# Reading a Binding Site One Side Chain at a Time: A Minibinder for FlhE

## The two partners and the site

Our target today is the flagellar protein FlhE from Cupriavidus, or possibly one domain of it.

Target sequence: MRGPGRAAPRVQACVATGVAALGLATAVPPVRADEGGPGHAWQSVVQGPMLSVRGMRILSPALRPGAMPALATGKVTSVRWQYTFSGVPPHDLQVYLCNGSRCVLLPAAQGHTEAFRGDAAAQDFTFAFLAPGRGALAPVLQGRANQVIVDYR

Against it we set a minibinder of 69 residues, small enough that we can follow individual side chains.

Starting binder sequence: MPSFDIISIRFSEGWTIELTPQSDPEAFYALRYAARSGDDERAERLLRRLLRKYYGPNFNMEFEIEAEQ

Folding the sequences together gives this model.
């Protein structure tokens, strides 16, 4: 009697095939802990400024929503940032990320924050750099990429 | 500190320096005096000297001095 064994192997084969194929295309699910609908994001990258002197506050170029700012309607949920330099910045470098509503002190060269939550998402961002004290900053730090990724809905 | 003790310099690449007296008070006050007097050529000359002092002798970016507000 040889009827029923055929159904079980096919079910196993279909499951294994389906899981493997989809896992590659969607292996990066957005890690969203939000309760609302699907989020949106924009990002901007600019060339960071040169830092050469203490006691002088230096602002990055504006980081803008890009070519279609009208599509950035809604409110910020979180912001990810990154800034880099040609060398190791001094440990007392103060770095703020600012939009039109507020400035937020950054604890590290990269990270994320919810401190802009509720601000209009279409606002530009700017990094502000200050090495406190007086005199030359040696060696001179060449700014590299300054980046934000703005999540909003 | 006084709210108007900042001179903002915008570079053509879009970044900005906020000069205060804390880093170089003599250069700051000389530059402020030239700017307040409307002597734009002197103000530019003083600022280029300051920028080359801190950014090196080949620093040659175009900039605008934003008027004291």
């Amino acid at each position: 009697m040889r009827g029923p064994g055929r159904a079980a192997p096919r079910v196993q084969a279909c499951v294994a095939t389906g899981v493997a194929a989809l896992g590659l295309a969607t292996a990066v699910p957005p890690v969203r802990a939000d309760e609302g609908g699907p989020g949106h994001a924009w990002q901007s990258v600019v060339q960071g400024p040169m830092l050469s002197v203490r006691g002088m506050r230096i602002l990055s170029p504006a980081l803008r929503p890009g070519a279609m700012p009208a599509l950035a309607t809604g409110k910020v949920t979180s912001v990810r940032w990154q800034y880099t330099f040609s060398g190791v910045p001094p440990h007392d470098l103060q770095v703020y990320l600012c939009n039109g509503s507020r400035c937020v002190l950054l604890p590290a060269a990269q990270g994320h924050t919810e401190a802009f939550r509720g601000d209009a998402a279409a606002q530009d961002f700017t990094f502000a750099f200050l090495a406190p004290g007086r005199g030359a900053l040696a060696p001179v730090l060449q700014g590299r990429a300054n980046q934000v990724i703005v999540d909003y809905r | 500190m006084p709210s108007f003790d900042i001179i903002s310099i915008r570079f053509s690449e879009g970044w900005t320096i906020e000069l205060t007296p804390q880093s170089d008070p003599e250069a700051f006050y000389a530059l402020r005096y030239a700017a307040r007097s409307g002597d734009d050529e002197r103000a530019e000359r003083l600022l280029r000297r300051l920028l080359r002092k801190y950014y090196g002798p080949n620093f040659n970016m175009e900039f605008e001095i934003e008027a004291e507000q």

Everything I describe, structures and outcomes alike, is computed rather than measured: a model predicts each complex, and the effect of a mutation is judged from the predicted interface. Whether any of these proteins really binds is unknown.

The site on the target is made of loops. One stretch runs from Pro49 to Pro61 and offers a largely nonpolar surface, with Met50, Val53, Met56, Ile58, Leu59 and Pro61, interrupted by the positive charge of Arg57. Arg134 and Val140 lie near it.

The binder meets this surface mainly with its second strand and its second helix. On the strand, Trp15 packs against the target's Pro49, Ile58 and Pro61, while Ile17 and Leu19 reach Met56. The backbones of binder Thr16 and Glu18 hydrogen-bond to the backbones of target Leu59 and Arg57. On the helix, Tyr54 and Tyr55 cover the area around target Met50, Ser52 and Val53. Between strand and helix, binder Ser23 rests on target Gly55.

We now change the binder step by step, always comparing a variant with the parent sequence, meaning the best design so far. Before each outcome, try to guess it.

## Strand, loop and second helix

The first variant carries three mutations: Thr16Ser, Glu18Ala and Tyr55Trp. In the parent sequence, Thr16 packs on target Leu59, Glu18 forms a salt bridge with target Arg57, and the side chain of Tyr55 hydrogen-bonds to the backbone of target Met50. Per the model, this trio probably leaves recognition of the target about as it was, so the parent sequence stays unchanged. Both strand positions keep their backbone hydrogen bonds, but Ser16 loses the packing and Ala18 loses the salt bridge. Trp55 spreads over more of the target, adding Val53, Met56 and Ile58, and also hydrogen-bonds to Ser52. Perhaps the larger aromatic surface offsets the losses, though the three effects cannot be separated here.

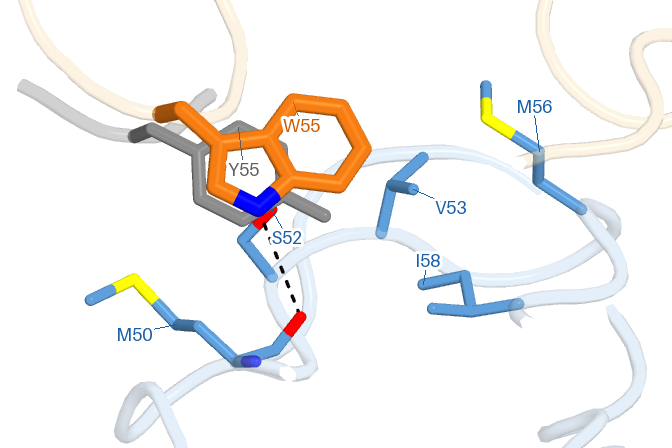
Close-up of Tyr55Trp, with the old side chain in gray, the new one in orange, and target residues Met50, Ser52, Val53, Met56 and Ile58 in blue. Here and below, any dashes link polar atoms that lie close in one sampled model; some don't hold up in repeat predictions, and the text doesn't count them.

Next comes the loop, with Ser23Thr. The old serine packs on target Gly55 and does little else. In the Ser23Thr variant, recognition of the target is predicted to be better, and the mutation enters the parent sequence. The threonine side chain now hydrogen-bonds to the backbone of Gly55 and packs on Met56. The pose also shifts, and binder Ile17 gains contact with target Ile58. A likely reason is that threonine keeps serine's hydroxyl and adds a methyl group, which suits a spot offering both a polar backbone and a nonpolar side chain.

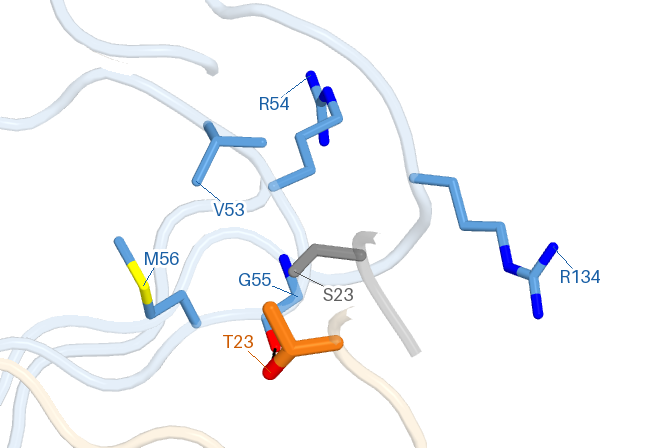
Close-up of Ser23Thr, with target residues Val53, Arg54, Gly55, Met56 and Arg134.

On the second helix we turn to Tyr54Val. In the current parent sequence, Tyr54 packs on target Val53 and Met56. It is Tyr54Val that is being evaluated, and the resulting binder is predicted to be a far looser one than the parent sequence, which therefore keeps its tyrosine. The model no longer places this variant on the site with any confidence, so there are no new contacts to read. Valine is nonpolar too, but much smaller and not aromatic, and it probably covers too little of Val53 and Met56.

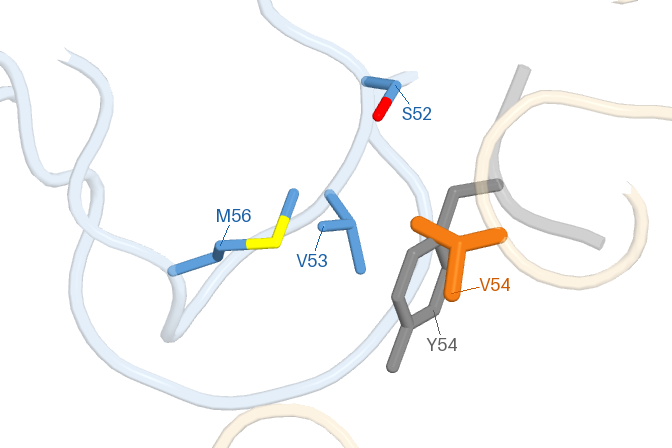
Close-up of Tyr54Val, the variant laid onto the earlier design's pose, with target residues Ser52, Val53 and Met56.

## Along the second strand

At the start of the strand sits Gly14, which makes only slight contact with target Ser60 and Pro61. The mutation is Gly14Thr. Per the model, Gly14Thr probably impairs recognition of the target severely, and glycine stays. Again the predicted placement becomes unreliable. The old contacts are too slight to explain so large a drop. One possibility is that this position has little room for any side chain, since glycine has none.

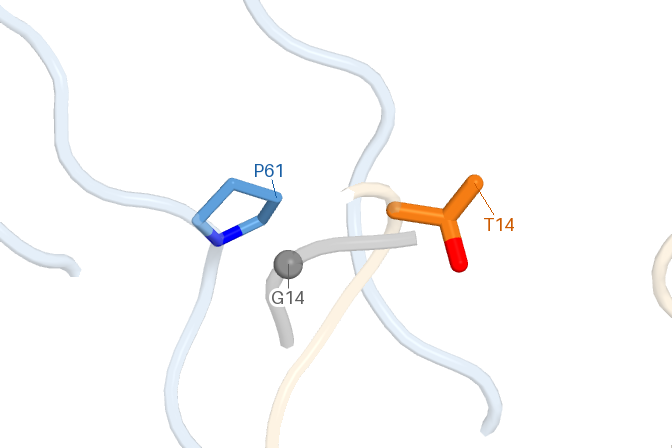
Close-up of Gly14Thr, the variant laid onto the earlier design's pose, with target residue Pro61.

Glu18 is next, with Glu18Tyr. The glutamate pairs its negative charge with target Arg57, and its backbone hydrogen-bonds to the same residue. In the Glu18Tyr variant, recognition of the target is predicted to be much poorer, so Glu18 remains. No dependable pose is left from which to read contacts. Losing the charge may not be the whole story, because the earlier trio with Ala18 loses it as well and holds its rank, albeit with other changes alongside. The bulk of tyrosine is therefore a reasonable suspect.

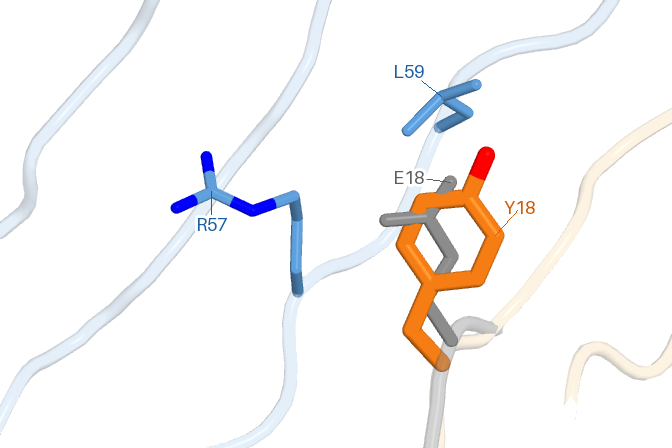
Close-up of Glu18Tyr, with target residues Arg57 and Leu59.

One step further along, Leu19 makes a marginal contact with target Met56. The mutation is Leu19Phe. It is Leu19Phe that is being evaluated, and the resulting binder is predicted to be a looser one than the parent sequence, so leucine is retained. The pose shifts, and Phe19 finds no lasting contact with the target. The larger aromatic ring evidently gains nothing here; it may simply fit less well than leucine.

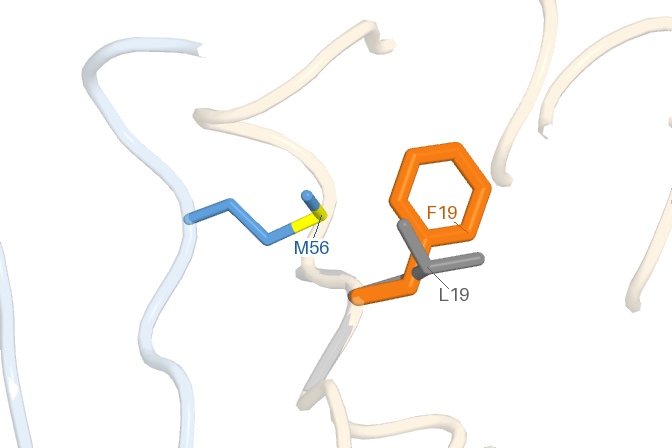
Close-up of Leu19Phe, with target residue Met56.

Ile17 lies between target Met56 and Ile58 and packs on both. The mutation is a modest one, Ile17Val. Per the model, Ile17Val probably impairs recognition of the target, and by a large margin; the parent sequence keeps isoleucine. The complex loses its confident placement. Valine is one carbon shorter, so it likely fills the space against Met56 and Ile58 less completely, though the size of the effect is more than I would expect from that alone.

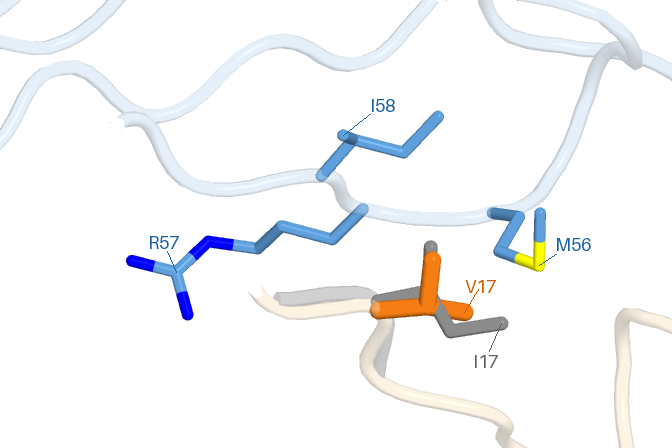
Close-up of Ile17Val, the variant laid onto the earlier design's pose, with target residues Met56, Arg57 and Ile58.

Now a combination: Glu13Asp, Glu18Arg and Thr23Ile. In the parent sequence, Glu13 just grazes target Pro61, Glu18 holds its salt bridge with target Arg57, and Thr23 hydrogen-bonds to the backbone of Gly55 while packing on Met56. In this triple variant, recognition of the target is predicted to be far poorer, and none of the three mutations is kept. The pose is not trustworthy enough to list contacts. Arginine at position 18 would set positive charge against the positive charge of Arg57, which is a plausible contributor, but nothing here isolates it from the other two changes.

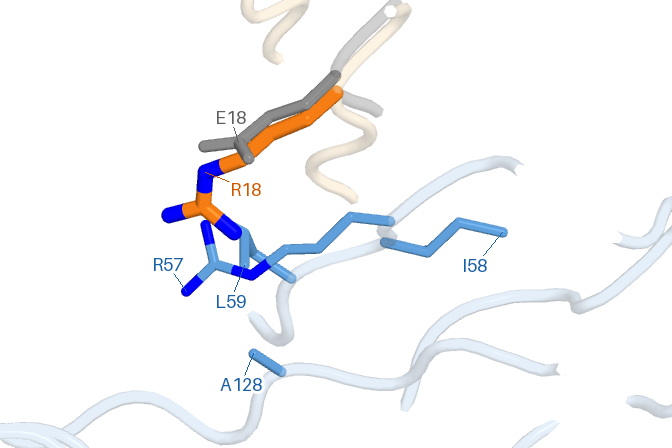
Close-up of Glu18Arg, the variant laid onto the earlier design's pose, with target residues Arg57, Ile58, Leu59 and Ala128.

We return to position 17, this time with Ile17Gln. The isoleucine still packs on target Met56 and Ile58. It is Ile17Gln that is being evaluated, and the resulting binder is predicted to be a much looser one than the parent sequence, so isoleucine stays. Once more, the model offers no confident arrangement. Glutamine is polar, and a polar side chain is probably a poor partner for two nonpolar ones.

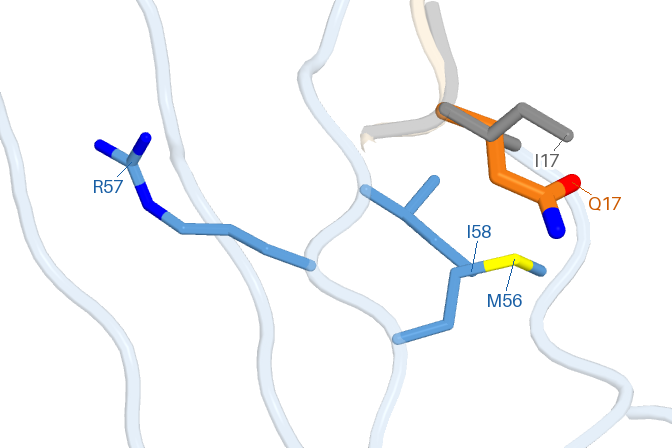
Close-up of Ile17Gln, the variant laid onto the earlier design's pose, with target residues Met56, Arg57 and Ile58.

## Where helix and strand share the surface

Position 54 gets a second look, with Tyr54Gln. Tyr54 packs on target Val53 and Met56, as before. Per the model, Tyr54Gln probably impairs recognition of the target strongly, and the tyrosine stays in the parent sequence. The predicted complex loses its definition. Like valine, glutamine lacks an aromatic ring, and it is polar as well, so it likely covers this nonpolar patch poorly.

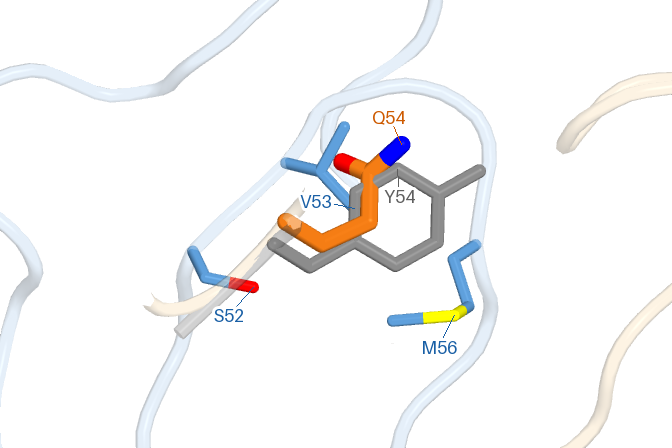
Close-up of Tyr54Gln, the variant laid onto the earlier design's pose, with target residues Ser52, Val53 and Met56.

Back on the strand, consider Thr16Ile. Thr16 packs on target Leu59 and shares a backbone hydrogen bond with it. In the Thr16Ile variant, recognition of the target is predicted to be essentially intact, and the parent sequence keeps threonine. Ile16 makes the same kinds of contact with Leu59. The backbone hydrogen bond does not depend on which of these side chains is present, and both can offer nonpolar surface to leucine, which probably explains the tie.

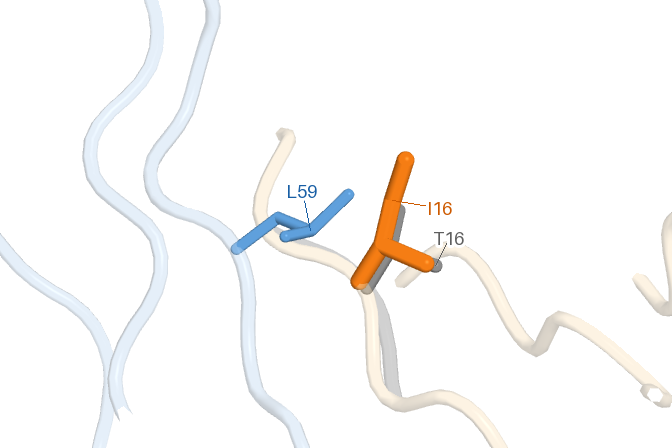
Close-up of Thr16Ile, the old binder laid onto the new pose, with target residue Leu59.

At position 54 there is also Tyr54Phe, which removes a single hydroxyl from a side chain packed on target Val53 and Met56. It is Tyr54Phe that is being evaluated, and the resulting binder is predicted to be a tighter one than the parent sequence; Phe54 is carried forward. The pose shifts, yet Phe54 packs on the same two target residues. The ring is kept and a polar group is gone, which likely suits these nonpolar neighbors better.

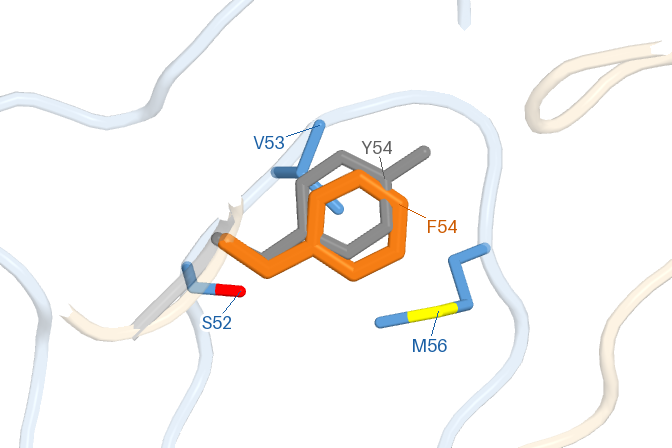
Close-up of Tyr54Phe, the old binder laid onto the new pose, with target residues Ser52, Val53 and Met56.

## The first strand and positions away from the contact

Arg10 sits on the binder's first strand and has no lasting contact with the target. The mutation is Arg10Tyr. Per the model, Arg10Tyr probably impairs recognition of the target, and greatly; arginine stays for now. Tyr10 has no steady contact either, although the pose shifts. The contacts do not explain this result, and I would leave it at that.

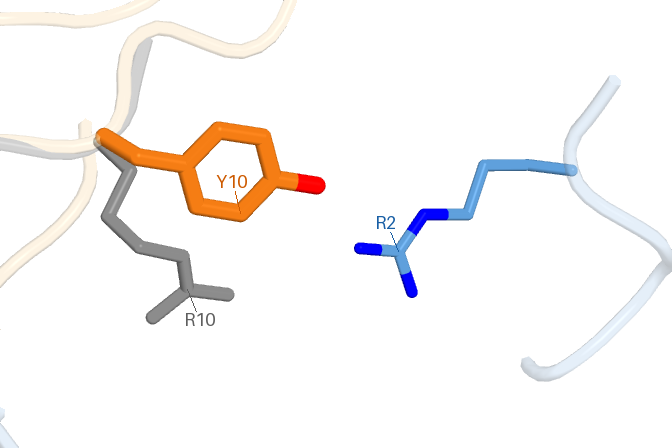
Close-up of Arg10Tyr, the old binder laid onto the new pose, with target residue Arg2.

The next variant combines Met1Asn, Thr16Ile and Phe54Tyr. Met1 has no steady contact with the target, Thr16 touches Leu59, and Phe54 packs on Val53 and Met56. In this variant, recognition of the target is predicted to be poorer, so all three mutations are dropped. Asn1 still touches nothing steadily, while Ile16 and Tyr54 repeat the contacts of the residues they replace, in a shifted pose. Restoring the tyrosine hydroxyl beside a nonpolar patch may contribute, in line with the earlier comparison at position 54, but the combination does not prove it.

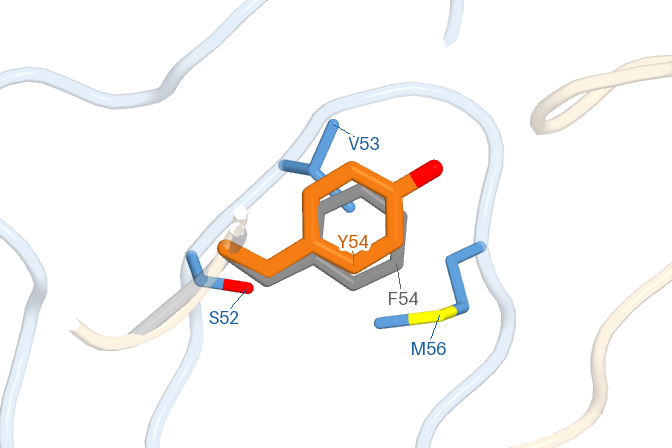
Close-up of Phe54Tyr, the old binder laid onto the new pose, with target residues Ser52, Val53 and Met56.

Thr16Ile can also be seen by itself in the parent sequence that has Phe54. Thr16 again packs on target Leu59 and pairs with its backbone. It is Thr16Ile that is being evaluated, and the resulting binder is predicted to be about as tight as the parent sequence, which is left as it is. The pose moves, but Ile16 keeps both interactions with Leu59. As before, two side chains with nonpolar surface probably serve this leucine about equally.

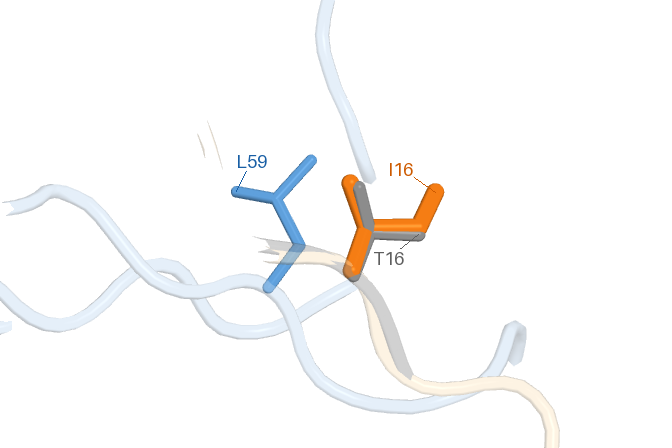
Close-up of Thr16Ile, the old binder laid onto the new pose, with target residue Leu59.

Now Ser3Asp, Ile6Arg and Arg10Tyr together. In the parent sequence, none of these three residues holds a steady contact with the target. Per the model, the trio probably enhances recognition of the target, and all three mutations join the parent sequence. The new side chains make no steady contact either. The changes appear elsewhere: the pose shifts, the backbone of binder Gln22 hydrogen-bonds to target Arg134, binder Pro25 packs on that same arginine, and binder Tyr55 adds a hydrogen bond to Ser52. The benefit is therefore probably indirect. Since Arg10Tyr alone is predicted to do great harm, its effect seems to depend on its company, but which companion matters remains open.

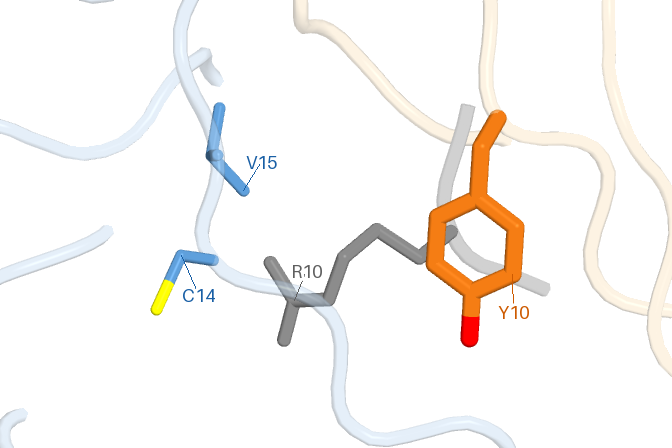
Close-up of Arg10Tyr, with target residues Cys14 and Val15.

## The second strand in the new setting

With those three mutations in place, we examine Thr16Ile again. Thr16 still packs on target Leu59 and shares the backbone hydrogen bond. In the Thr16Ile variant, recognition of the target is now predicted to be poorer, and threonine stays. Ile16 itself keeps both contacts with Leu59. What disappears lies elsewhere: Pro25 no longer packs on target Arg134, and Tyr55 loses its hydrogen bond to Ser52. The cost is probably indirect, through the shifted pose, rather than a fault in the contact with Leu59.

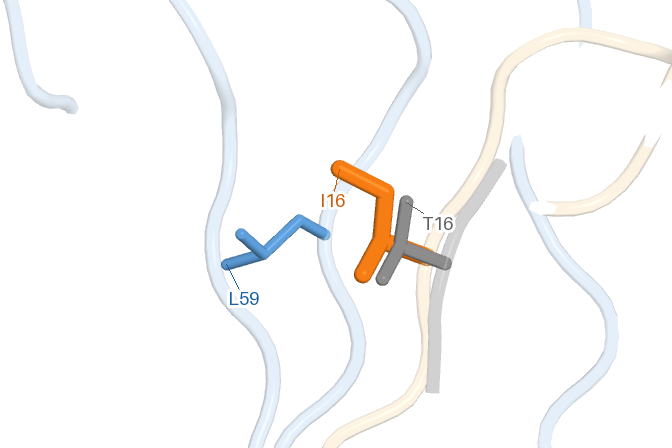
Close-up of Thr16Ile, with target residue Leu59.

Glu13, in the loop before the strand, only brushes target Pro61. The mutation is Glu13Asn. It is Glu13Asn that is being evaluated, and the resulting binder is predicted to be a looser one than the parent sequence, so glutamate remains. Asn13 touches Pro61 just as lightly, but its neighbors rearrange. Trp15 gains a side-chain hydrogen bond to the backbone of target Gln47 and packs on Gly48, and Leu19 packs on Met56. In exchange, Trp15 gives up Ile58 and Ser60, and Thr16 gives up its packing on Leu59. The lost nonpolar contacts with Ile58 and Leu59 probably outweigh the gains.

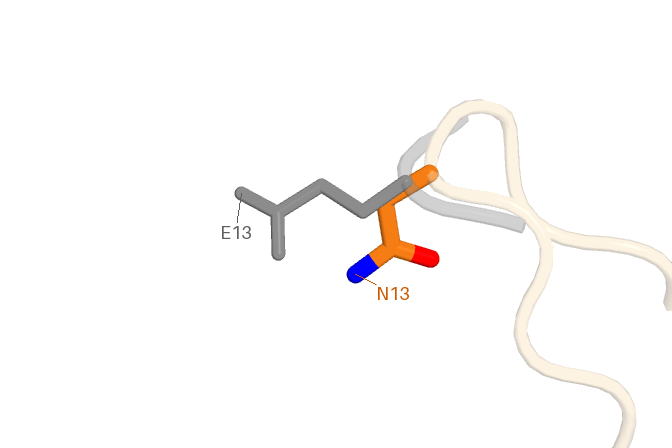
Close-up of Glu13Asn, where no target residue is close enough to be drawn.

Finally, Leu19Met. In this parent sequence, Leu19 has no steady contact with the target. Per the model, Leu19Met probably impairs recognition of the target by a wide margin, and leucine is kept. Met19 makes no steady contact either; the pose shifts, and neighboring Glu18 stops packing on target Arg57. That single loss hardly accounts for so large a drop, so the cause stays open.

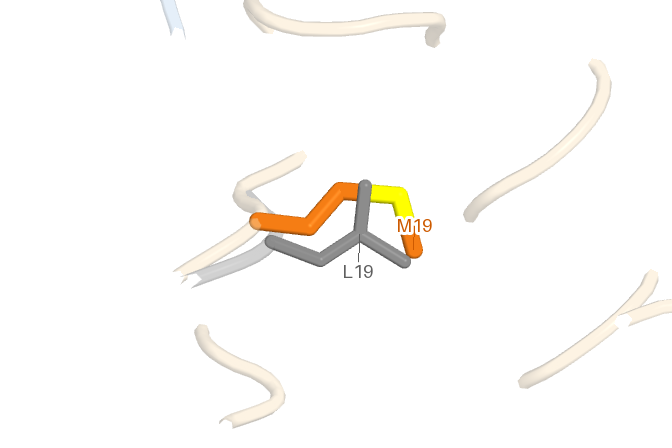
Close-up of Leu19Met, where no target residue is close enough to be drawn.

## The whole interface, and what this target wants

The best design overall is thus the parent sequence we end with, carrying Ser3Asp, Ile6Arg, Arg10Tyr, Ser23Thr and Tyr54Phe. It is predicted to be far better than the starting binder.

Final binder sequence: MPDFDRISIYFSEGWTIELTPQTDPEAFYALRYAARSGDDERAERLLRRLLRKFYGPNFNMEFEIEAEQ

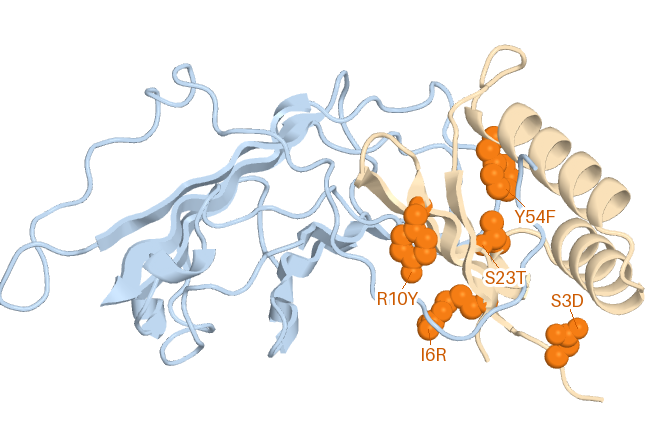
The whole final complex, with the target in pale blue, the binder in pale orange, and the side chains that differ from the start as orange spheres.

So what do the predictions favor against this target? First, a strand whose backbone hydrogen-bonds to target Arg57 and Leu59, with side chains matched to what each one faces. Position 17 calls for isoleucine against Met56 and Ile58; both the shorter valine and the polar glutamine are predicted to cost a great deal. Trp15 covers a broad nonpolar area from Pro49 to Pro61, though it is never mutated here, so its importance is inferred from its contacts alone.

Position 18 favors glutamate, which answers the charge of Arg57. Tyrosine there is predicted to be very harmful, and arginine appears only within a poor combination. Alanine is tolerated in one trio, so the salt bridge may not be indispensable. Position 16 is more forgiving: threonine and isoleucine tie in two settings, but threonine is preferred in the final one.

On the helix, position 54 wants an aromatic ring against Val53 and Met56, preferably phenylalanine. Tyrosine is predicted to be somewhat less suitable, and valine and glutamine much less so. Tyr55 supplies hydrogen bonds to Met50 and Ser52; tryptophan there is tolerated in company. In the loop, Thr23 combines a hydrogen bond to the backbone of Gly55 with packing on Met56, and is preferred to serine.

The remaining advice is about restraint. Keep Gly14, Leu19 and Glu13, where the single replacements tried are all predicted to hurt even though the parent residues touch the target little or not at all. And judge distant mutations in context: Arg10Tyr is predicted to be damaging alone, yet it belongs to a helpful trio. At this site, a residue's own contacts tell only part of the story.